How does a small protein grip a surface where strand backbone, greasy side chains and charged groups sit side by side? Each calls for different chemistry, and any polar group taken out of water needs a new partner. That is the task for this 72-residue minibinder, whose target is a YprB ribonuclease H-like domain-containing protein from Bacteroidota. All structures and binding effects here are computed, not measured.

Target sequence: MKLENILFLDIETVPQHPSFFELTPEEKQLFADKTTYQRKETTAEEFYERAGIWAEFGQIVCISVGYFVSVKTQPRAFRLTTFVGEEKNLLTEFSALINRHFSKSYHRLCAHNGKEFDFPYIARRMVIHGLELPGPLQVAGKKPWEVSHLDTMELCI

Starting binder: MRRRNDVFVIGNFEDFRAMVSRMSTRIARAVIVIGIEYVREPRARRDTEELRELDRQGIELRREYQERRRRQ

Predicted starting complex, target first:
Amino acid sequence: MKLENILFLDIETVPQHPSFFELTPEEKQLFADKTTYQRKETTAEEFYERAGIWAEFGQIVCISVGYFVSVKTQPRAFRLTTFVGEEKNLLTEFSALINRHFSKSYHRLCAHNGKEFDFPYIARRMVIHGLELPGPLQVAGKKPWEVSHLDTMELCI
Amino acid sequence: MRRRNDVFVIGNFEDFRAMVSRMSTRIARAVIVIGIEYVREPRARRDTEELRELDRQGIELRREYQERRRRQ
Repeated sequence: MKLENILFLDIETVPQHPSFFELTPEEKQLFADKTTYQRKETTAEEFYERAGIWAEFGQIVCISVGYFVSVKTQPRAFRLTTFVGEEKNLLTEFSALINRHFSKSYHRLCAHNGKEFDFPYIARRMVIHGLELPGPLQVAGKKPWEVSHLDTMELCI
Repeated sequence: MRRRNDVFVIGNFEDFRAMVSRMSTRIARAVIVIGIEYVREPRARRDTEELRELDRQGIELRREYQERRRRQ
């Protein structure tokens, strides 16, 4: 596999609201129900600082992407680009990068714990915004071993 | 909306180390695991001792960034 065919990425997420108190009663109940297992004895209010872990209760505030570039007459370079701003806009720009440069069958996304976190999170937020998923993010219903992308947590790091 | 672009030229391990120090810990961990082989691939012939030193440096760098963990 050529290094130039790998798009490295990382997302930063936050809760959709600054605090649990700003949720409607319905939203409070949904969060409490969704997180029962993870929070165990912690109350939903106390646990809300972790709401950014779930695509349904969080939002992406930053996508960092990086990739190697080679030219025959130069040392290899690495480009690092960060998308920030309003979530729908940053997702649109990220999708355009993938569609333009990383959409072939031999391209791979790469992230640490990305198969469990980054990739499904991005895909879910795109669906919530009504955006078309680029091909590499169409991983719904696949098992981790069925996804051809790279997850460096699986590589024991 | 803000957008930040950095370009790093990688001619040796020190360039690679400087590059990953500019990244978030999570992307740096991924880049170290997958990308360290790029630094080891010689543009010119390298002797065995130089390759051993690169391996040691790569292992140390990987360990350093494995101790940094993004909360899930």

The binder lays its opening strand along a target strand and sets its second helix against the neighboring surface. Each mutant is built on, and compared with, the best sequence so far, called the working design.

Problem: Binder V31 rests on target F8 and F78, while binder E41 forms a salt bridge with target R76. What follows from V to Y at position 31 and E to D at position 41?

Solution: Predicted binding is greatly reduced, and no reliable pose emerges. Tyrosine may crowd the aromatic patch, or the shorter acid may fall short of its partner. The start remains the working design.

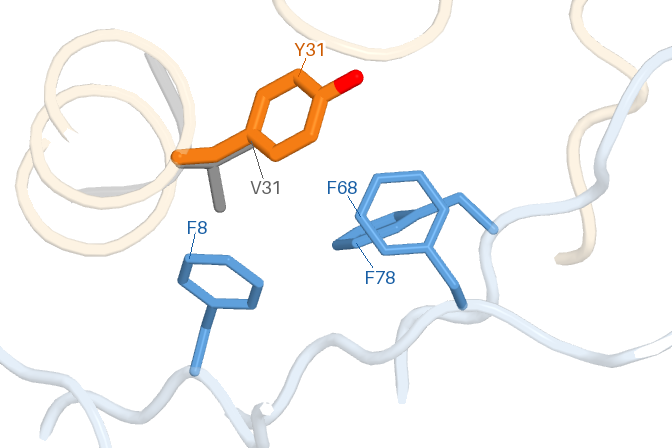
V to Y at position 31 near target F8, F68 and F78, with the old side chain gray, the new one orange and target residues blue. Here and below, any dashes link polar atoms that lie close in one sampled model; the text follows the consensus of the predictions, so the two can differ.

Problem: On the second helix, I34 touches target F8 and T152, and Y38 touches target L3, F68 and R76. What about I to V at position 34 with Y to L at position 38?

Solution: Predicted binding is essentially unchanged, so neither is kept. Valine loses target T152, while leucine retains the tyrosine's partners and adds target V71, suggesting that the ring is dispensable.

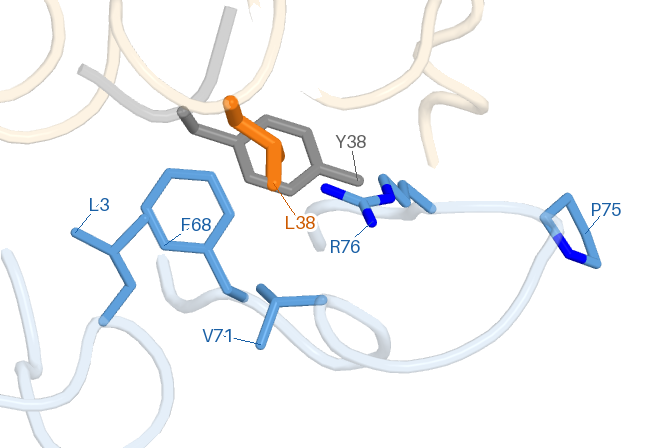
Y to L at position 38, with target L3, F68, V71 and R76.

Problem: Binder F8 and I10 make backbone hydrogen bonds to target F78 and R76, respectively. The phenylalanine also touches target L80, and binder R29 meets target H112. How do F to L at position 8, I to K at position 10 and R to A at position 29 fare?

Solution: The modelled interface deteriorates sharply, and the mutant is dropped. Without a dependable pose, contacts cannot show which change is responsible.

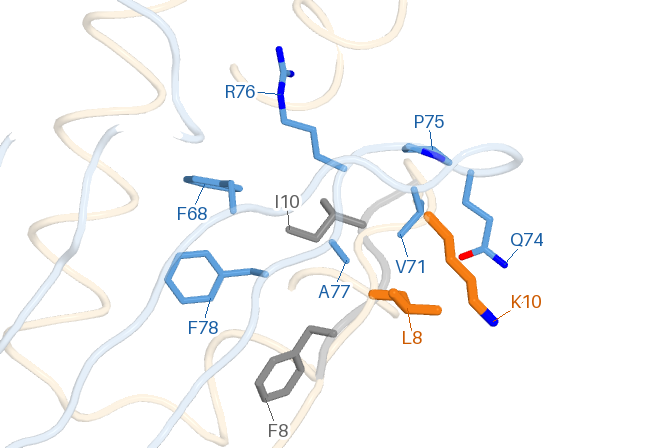
F to L at position 8 and I to K at position 10, near target F68, R76 and F78.

Problem: Binder R26 forms salt bridges with target D10 and D118 and hydrogen bonds to the backbone of target H112. The binder's terminal Q72 touches target F117. What comes of R to N at position 26 and Q to M at position 72?

Solution: Predicted binding holds about level, and the working design stays. Asparagine hydrogen bonds to target D10, while methionine finds no lasting partner. A neutral polar contact may be enough at position 26.

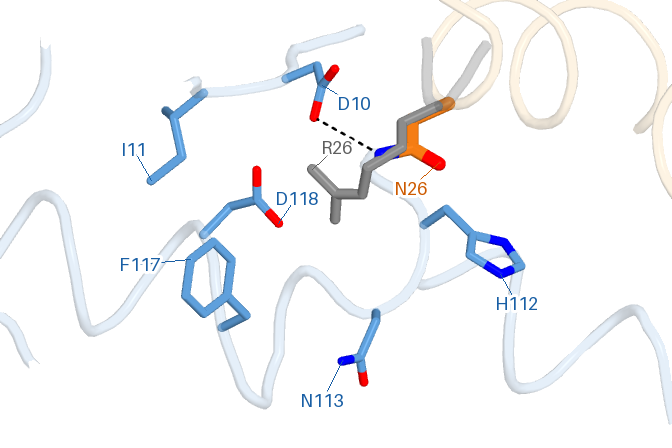
R to N at position 26, with target D10, H112 and D118.

Problem: Binder V7 lies against target R79, and binder I34 against target F8 and T152. What happens with V to W at position 7 and I to F at position 34?

Solution: The pair is predicted to weaken binding and is set aside. The pose is uncertain, though either ring might be too bulky.

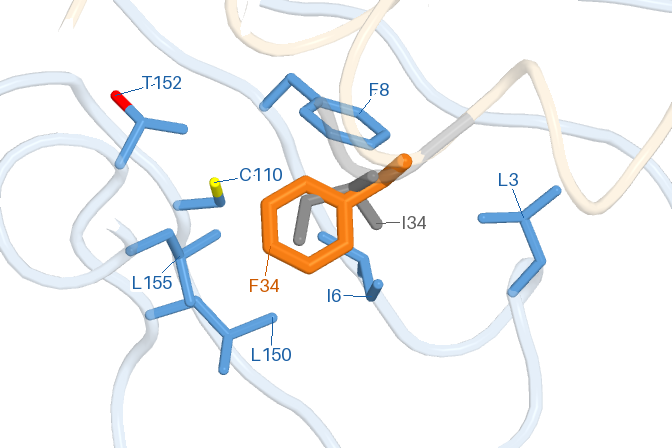
I to F at position 34, among target F8, C110 and T152.

Problem: Binder F8 pairs with the backbone of target F78 and touches target L80, while binder R29 leans on target H112. What do F to M at position 8 and R to L at position 29 do?

Solution: Predicted binding is about the same, and neither is adopted. Methionine preserves the phenylalanine's contacts, so it seems a workable substitute, while leucine only grazes target H112. Elsewhere, gains such as a hydrogen bond from binder Y38 to target E4 may offset the one lost between binder R2 and target V84.

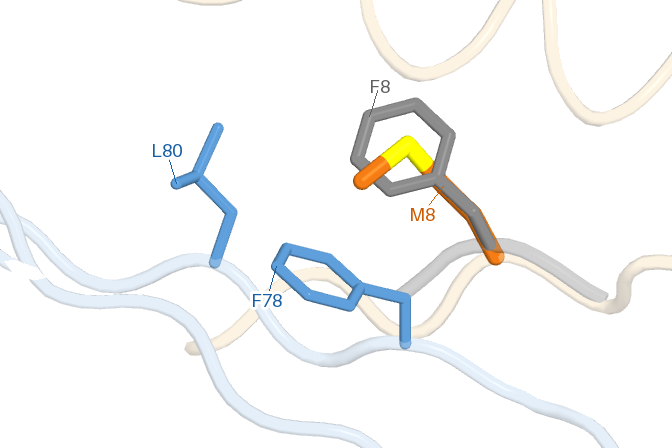
F to M at position 8, beside target F78 and L80.

Problem: In the second helix, I27 sits against target F8, L9 and V65. What is the effect of I to L at position 27?

Solution: The modelled interface improves greatly, and this becomes the working design. Leucine touches target F8, L9 and D10, and binder R3 gains a salt bridge with target E93. Moving the side chain's branch outward probably lets the same hydrophobic volume fit better against the target's strands.

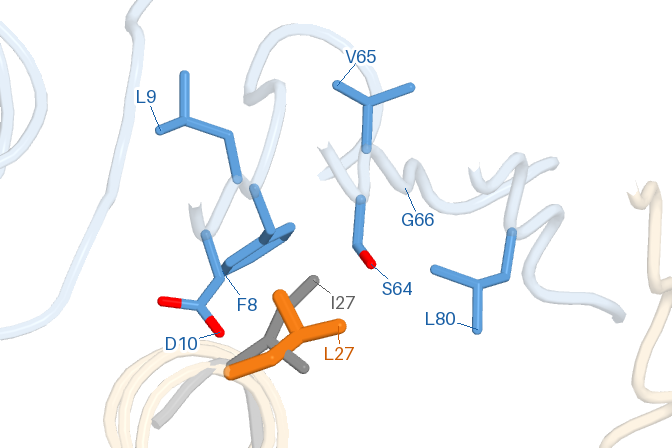
I to L at position 27, with target F8, L9, D10 and V65.

Problem: Binder M1 now nestles against target F83, N89, L90 and E93, and binder R2 pairs with the backbone of target V84. What about M to L at position 1 with R to P at position 2?

Solution: Predicted binding is reduced, so both are discarded. Leucine has no stable contact, and proline merely brushes target T82 and F83. Proline lacks a backbone NH and may fray the end of the strand.

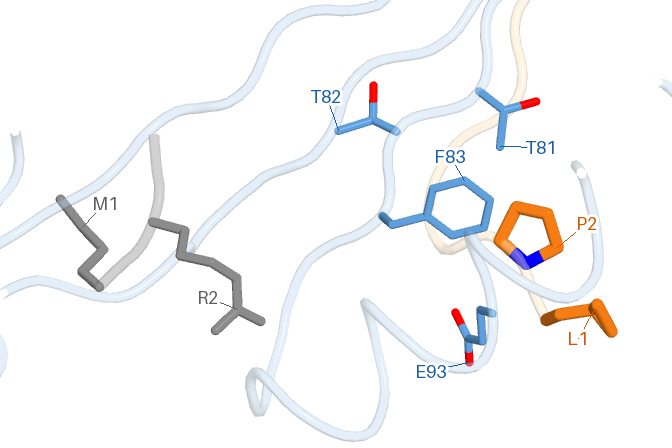
M to L at position 1 and R to P at position 2 near target T82, F83 and E93, with the old binder overlaid on the new pose.

Problem: Strand residue V7 touches target R79, and M19 in the binder's first helix touches target F78. How do V to Y at position 7 and M to L at position 19 fare?

Solution: The modelled interface deteriorates, and neither stays. Both keep their partners, tyrosine adds target A77, and binder M23 reaches target L80. However, binder M1 loses target F83, N89 and L90, which may outweigh those gains.

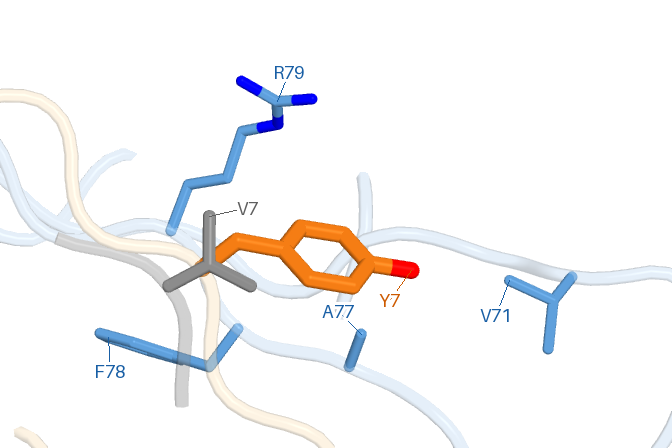
V to Y at position 7, beside target A77 and R79.

Problem: Binder M1 contacts target F83, N89, L90 and E93. What does M to Y at position 1 do alone?

Solution: It is predicted to weaken binding, so methionine stays. Tyrosine keeps the other partners but misses target L90, which a flexible chain perhaps reaches more easily than a rigid ring.

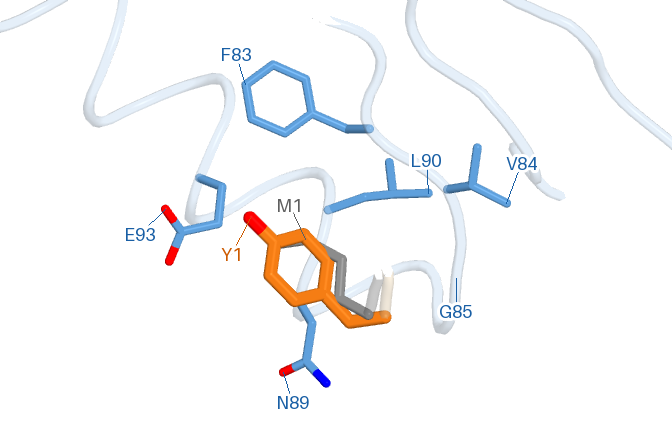
M to Y at position 1, with target F83, N89, L90 and E93.

Problem: Binder R3 lies across target T81 and F83 and pairs its charge with target E93. What follows from R to S at position 3?

Solution: Predicted binding is reduced, and arginine is retained. Serine only skims target T82 and V84, and binder M1 loses target F83. Serine is probably too small to cover this face of the strand.

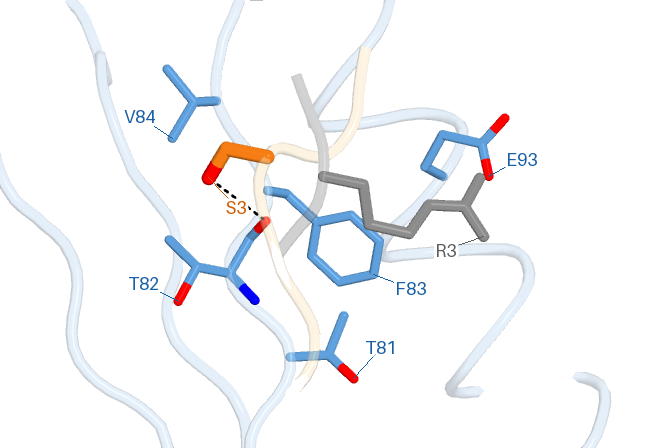
R to S at position 3, near target T81, F83 and E93.

Problem: Binder F8 engages target F78 and L80, binder Y38 touches target L3, and binder R68 has no regular partner. What happens with F to S at position 8, Y to F at position 38 and R to W at position 68?

Solution: Predicted binding falls steeply, and the mutant is rejected. Serine keeps the backbone bond but loses target L80, phenylalanine touches target L3 and R76, and tryptophan stays unengaged. Lost hydrophobic packing at position 8 is a plausible cause, though it is not isolated.

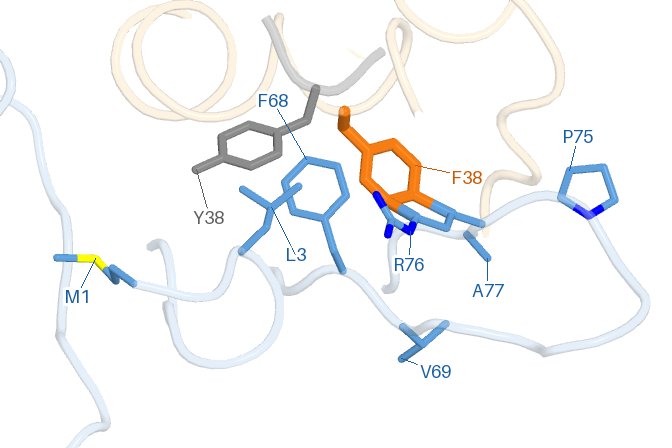
Y to F at position 38, with target L3, F68 and R76.

Problem: Binder I10 contacts target F68, R76 and A77, binder S24 hydrogen bonds to target D10, and binder L27 meets target F8, L9 and D10. What about I to W at position 10, S to Y at position 24 and L to R at position 27?

Solution: The modelled interface deteriorates severely, and none is kept. No trustworthy pose results, but these larger side chains may overfill the site.

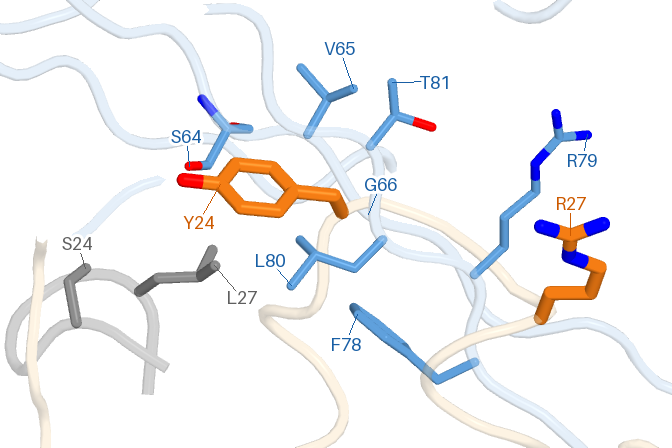
L to R at position 27 and S to Y at position 24, overlaid on the earlier pose near target S64, V65, F78 and L80.

Problem: Binder D6 makes a backbone hydrogen bond with target L80, while P42 in the second helix has no consistent contact. What comes of D to E at position 6 and P to R at position 42?

Solution: Predicted binding is greatly improved, and both join the working design. Glutamate keeps the backbone bond and arginine gains no steady partner, but binder I34 reaches target C110 and binder E41 hydrogen bonds to the backbone of target M1. The benefit may be indirect, since glutamate suits strands better than aspartate, and removing proline can steady a helix.

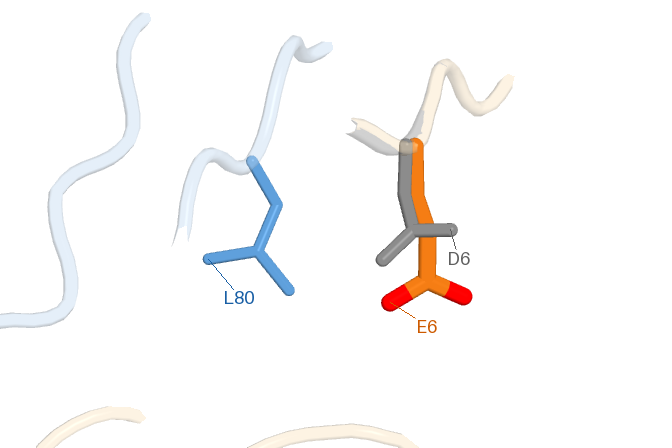
D to E at position 6, beside target L80.

Problem: Binder R29 touches target H112, binder Y38 touches target L3 and hydrogen bonds to target R76, and R62 in the third helix grazes target C156. How do R to L at position 29, Y to D at position 38 and R to F at position 62 fare?

Solution: Together they are predicted to strengthen binding, and all are carried forward. Leucine keeps target H112, while aspartate keeps target L3 and forms a salt bridge with target R76. Phenylalanine gathers around target I157 with binder V33 and I36. The charge pair, the hydrophobic cluster or both could explain the gain.

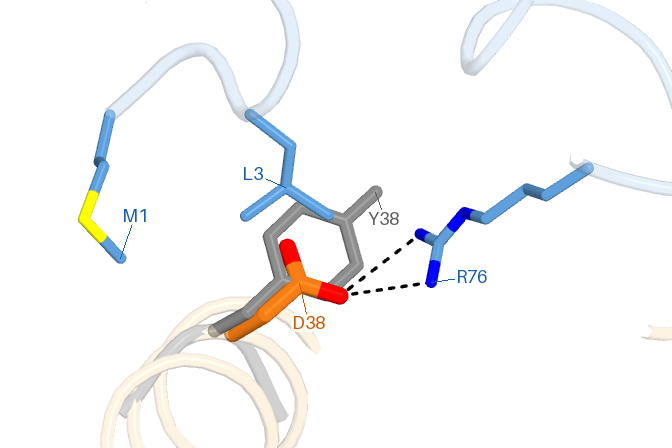
Y to D at position 38, with target M1, L3 and R76.

Problem: R22, in the binder's first helix, has only a glancing contact with target L80. What does R to L at position 22 do?

Solution: Predicted binding is effectively unchanged, and arginine stays. Leucine makes no lasting contact, and binder I10 loses target F68. Position 22 appears peripheral.

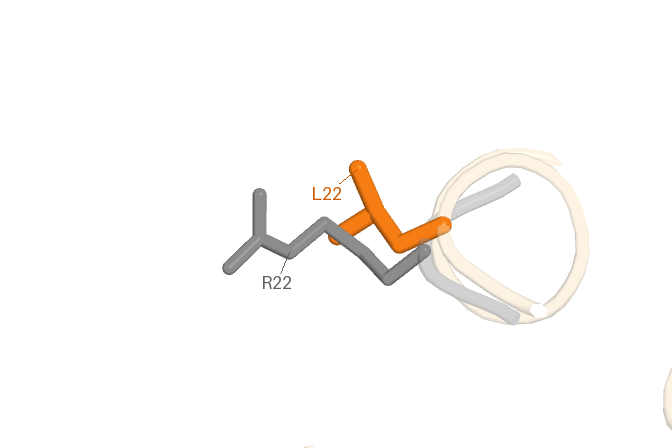
R to L at position 22, with no target residue close enough to draw.

Problem: Binder V7 touches target R79, binder M23 touches target F78 from a loop, and binder L27 meets target F8, L9 and D10. What follows from V to L at position 7, M to L at position 23 and L to R at position 27?

Solution: Predicted binding is sharply reduced, and the working design stands. Binder L7 adds target A77, binder L23 shifts to target L80, and arginine forms a salt bridge with target D10 and a hydrogen bond to the backbone of target S64. Yet position 27 loses target F8, and binder M1 and R3 shed packing. The new polar contacts may not repay the cost of burying a charge.

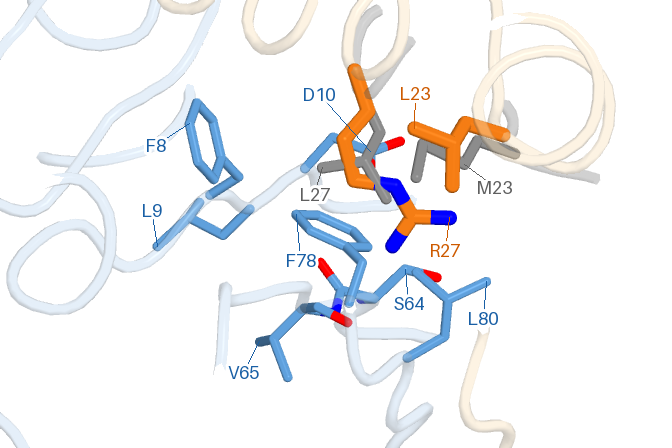
L to R at position 27 and M to L at position 23, among target F8, D10, S64, F78 and L80.

Problem: Binder R3 now rests on target T81 and F83, and binder F62 on target I157. What about R to T at position 3 with F to W at position 62?

Solution: Predicted binding stays about the same, and neither is taken up. Threonine holds target F83 and tryptophan holds target I157, though binder M1 loses target F83. Threonine's extra methyl group may supply packing that serine could not.

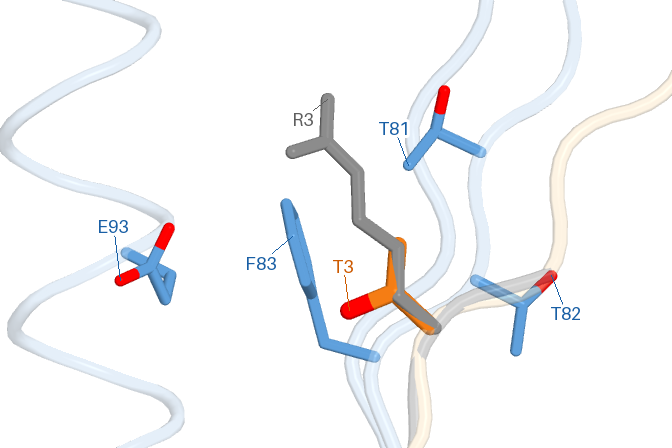
R to T at position 3, near target T81, F83 and E93.

The best design overall carries L27, E6, R42, L29, D38 and F62. Its interface is modelled with confidence, and its predicted binding is far better than the start's.

Final binder: MRRRNEVFVIGNFEDFRAMVSRMSTRLALAVIVIGIEDVRERRARRDTEELRELDRQGIELFREYQERRRRQ

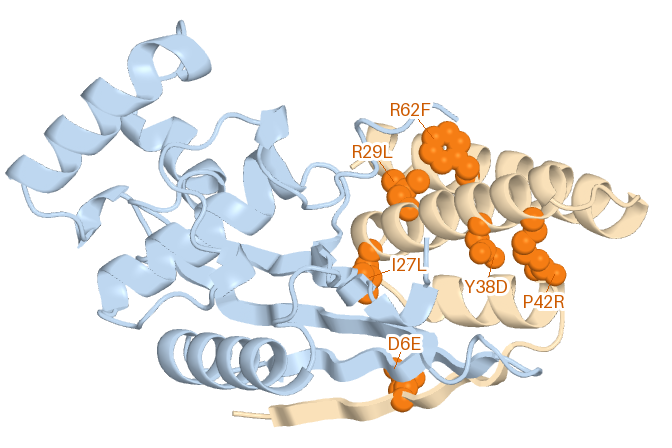
The final complex, with the target pale blue, the binder pale orange and side chains that differ from the start as orange spheres.

The predictions favor a binder strand whose positions 2, 4, 6, 8 and 10 pair with the target backbone from V84 to R76. Along it, they prefer methionine at position 1, a side chain at 3 that can cover target F83, and phenylalanine or methionine at 8 against target L80.

On the second helix, the clearest preference is leucine at 27, with compact hydrophobic residues at 31 and 34 also meeting target F8 and a polar residue at 26 facing target D10. Glutamate at 6 and arginine at 42 are supported as a pair. Leucine at 29, an acid at 38 near target R76 and an aromatic at 62 against target I157 are supported as a group.

The predictions argue against tyrosine at 1 and serine at 3. Less directly, because other changes came along, they suggest avoiding proline at 2, serine at 8, arginine at 27 and large rings at 7, 10, 31 or 34.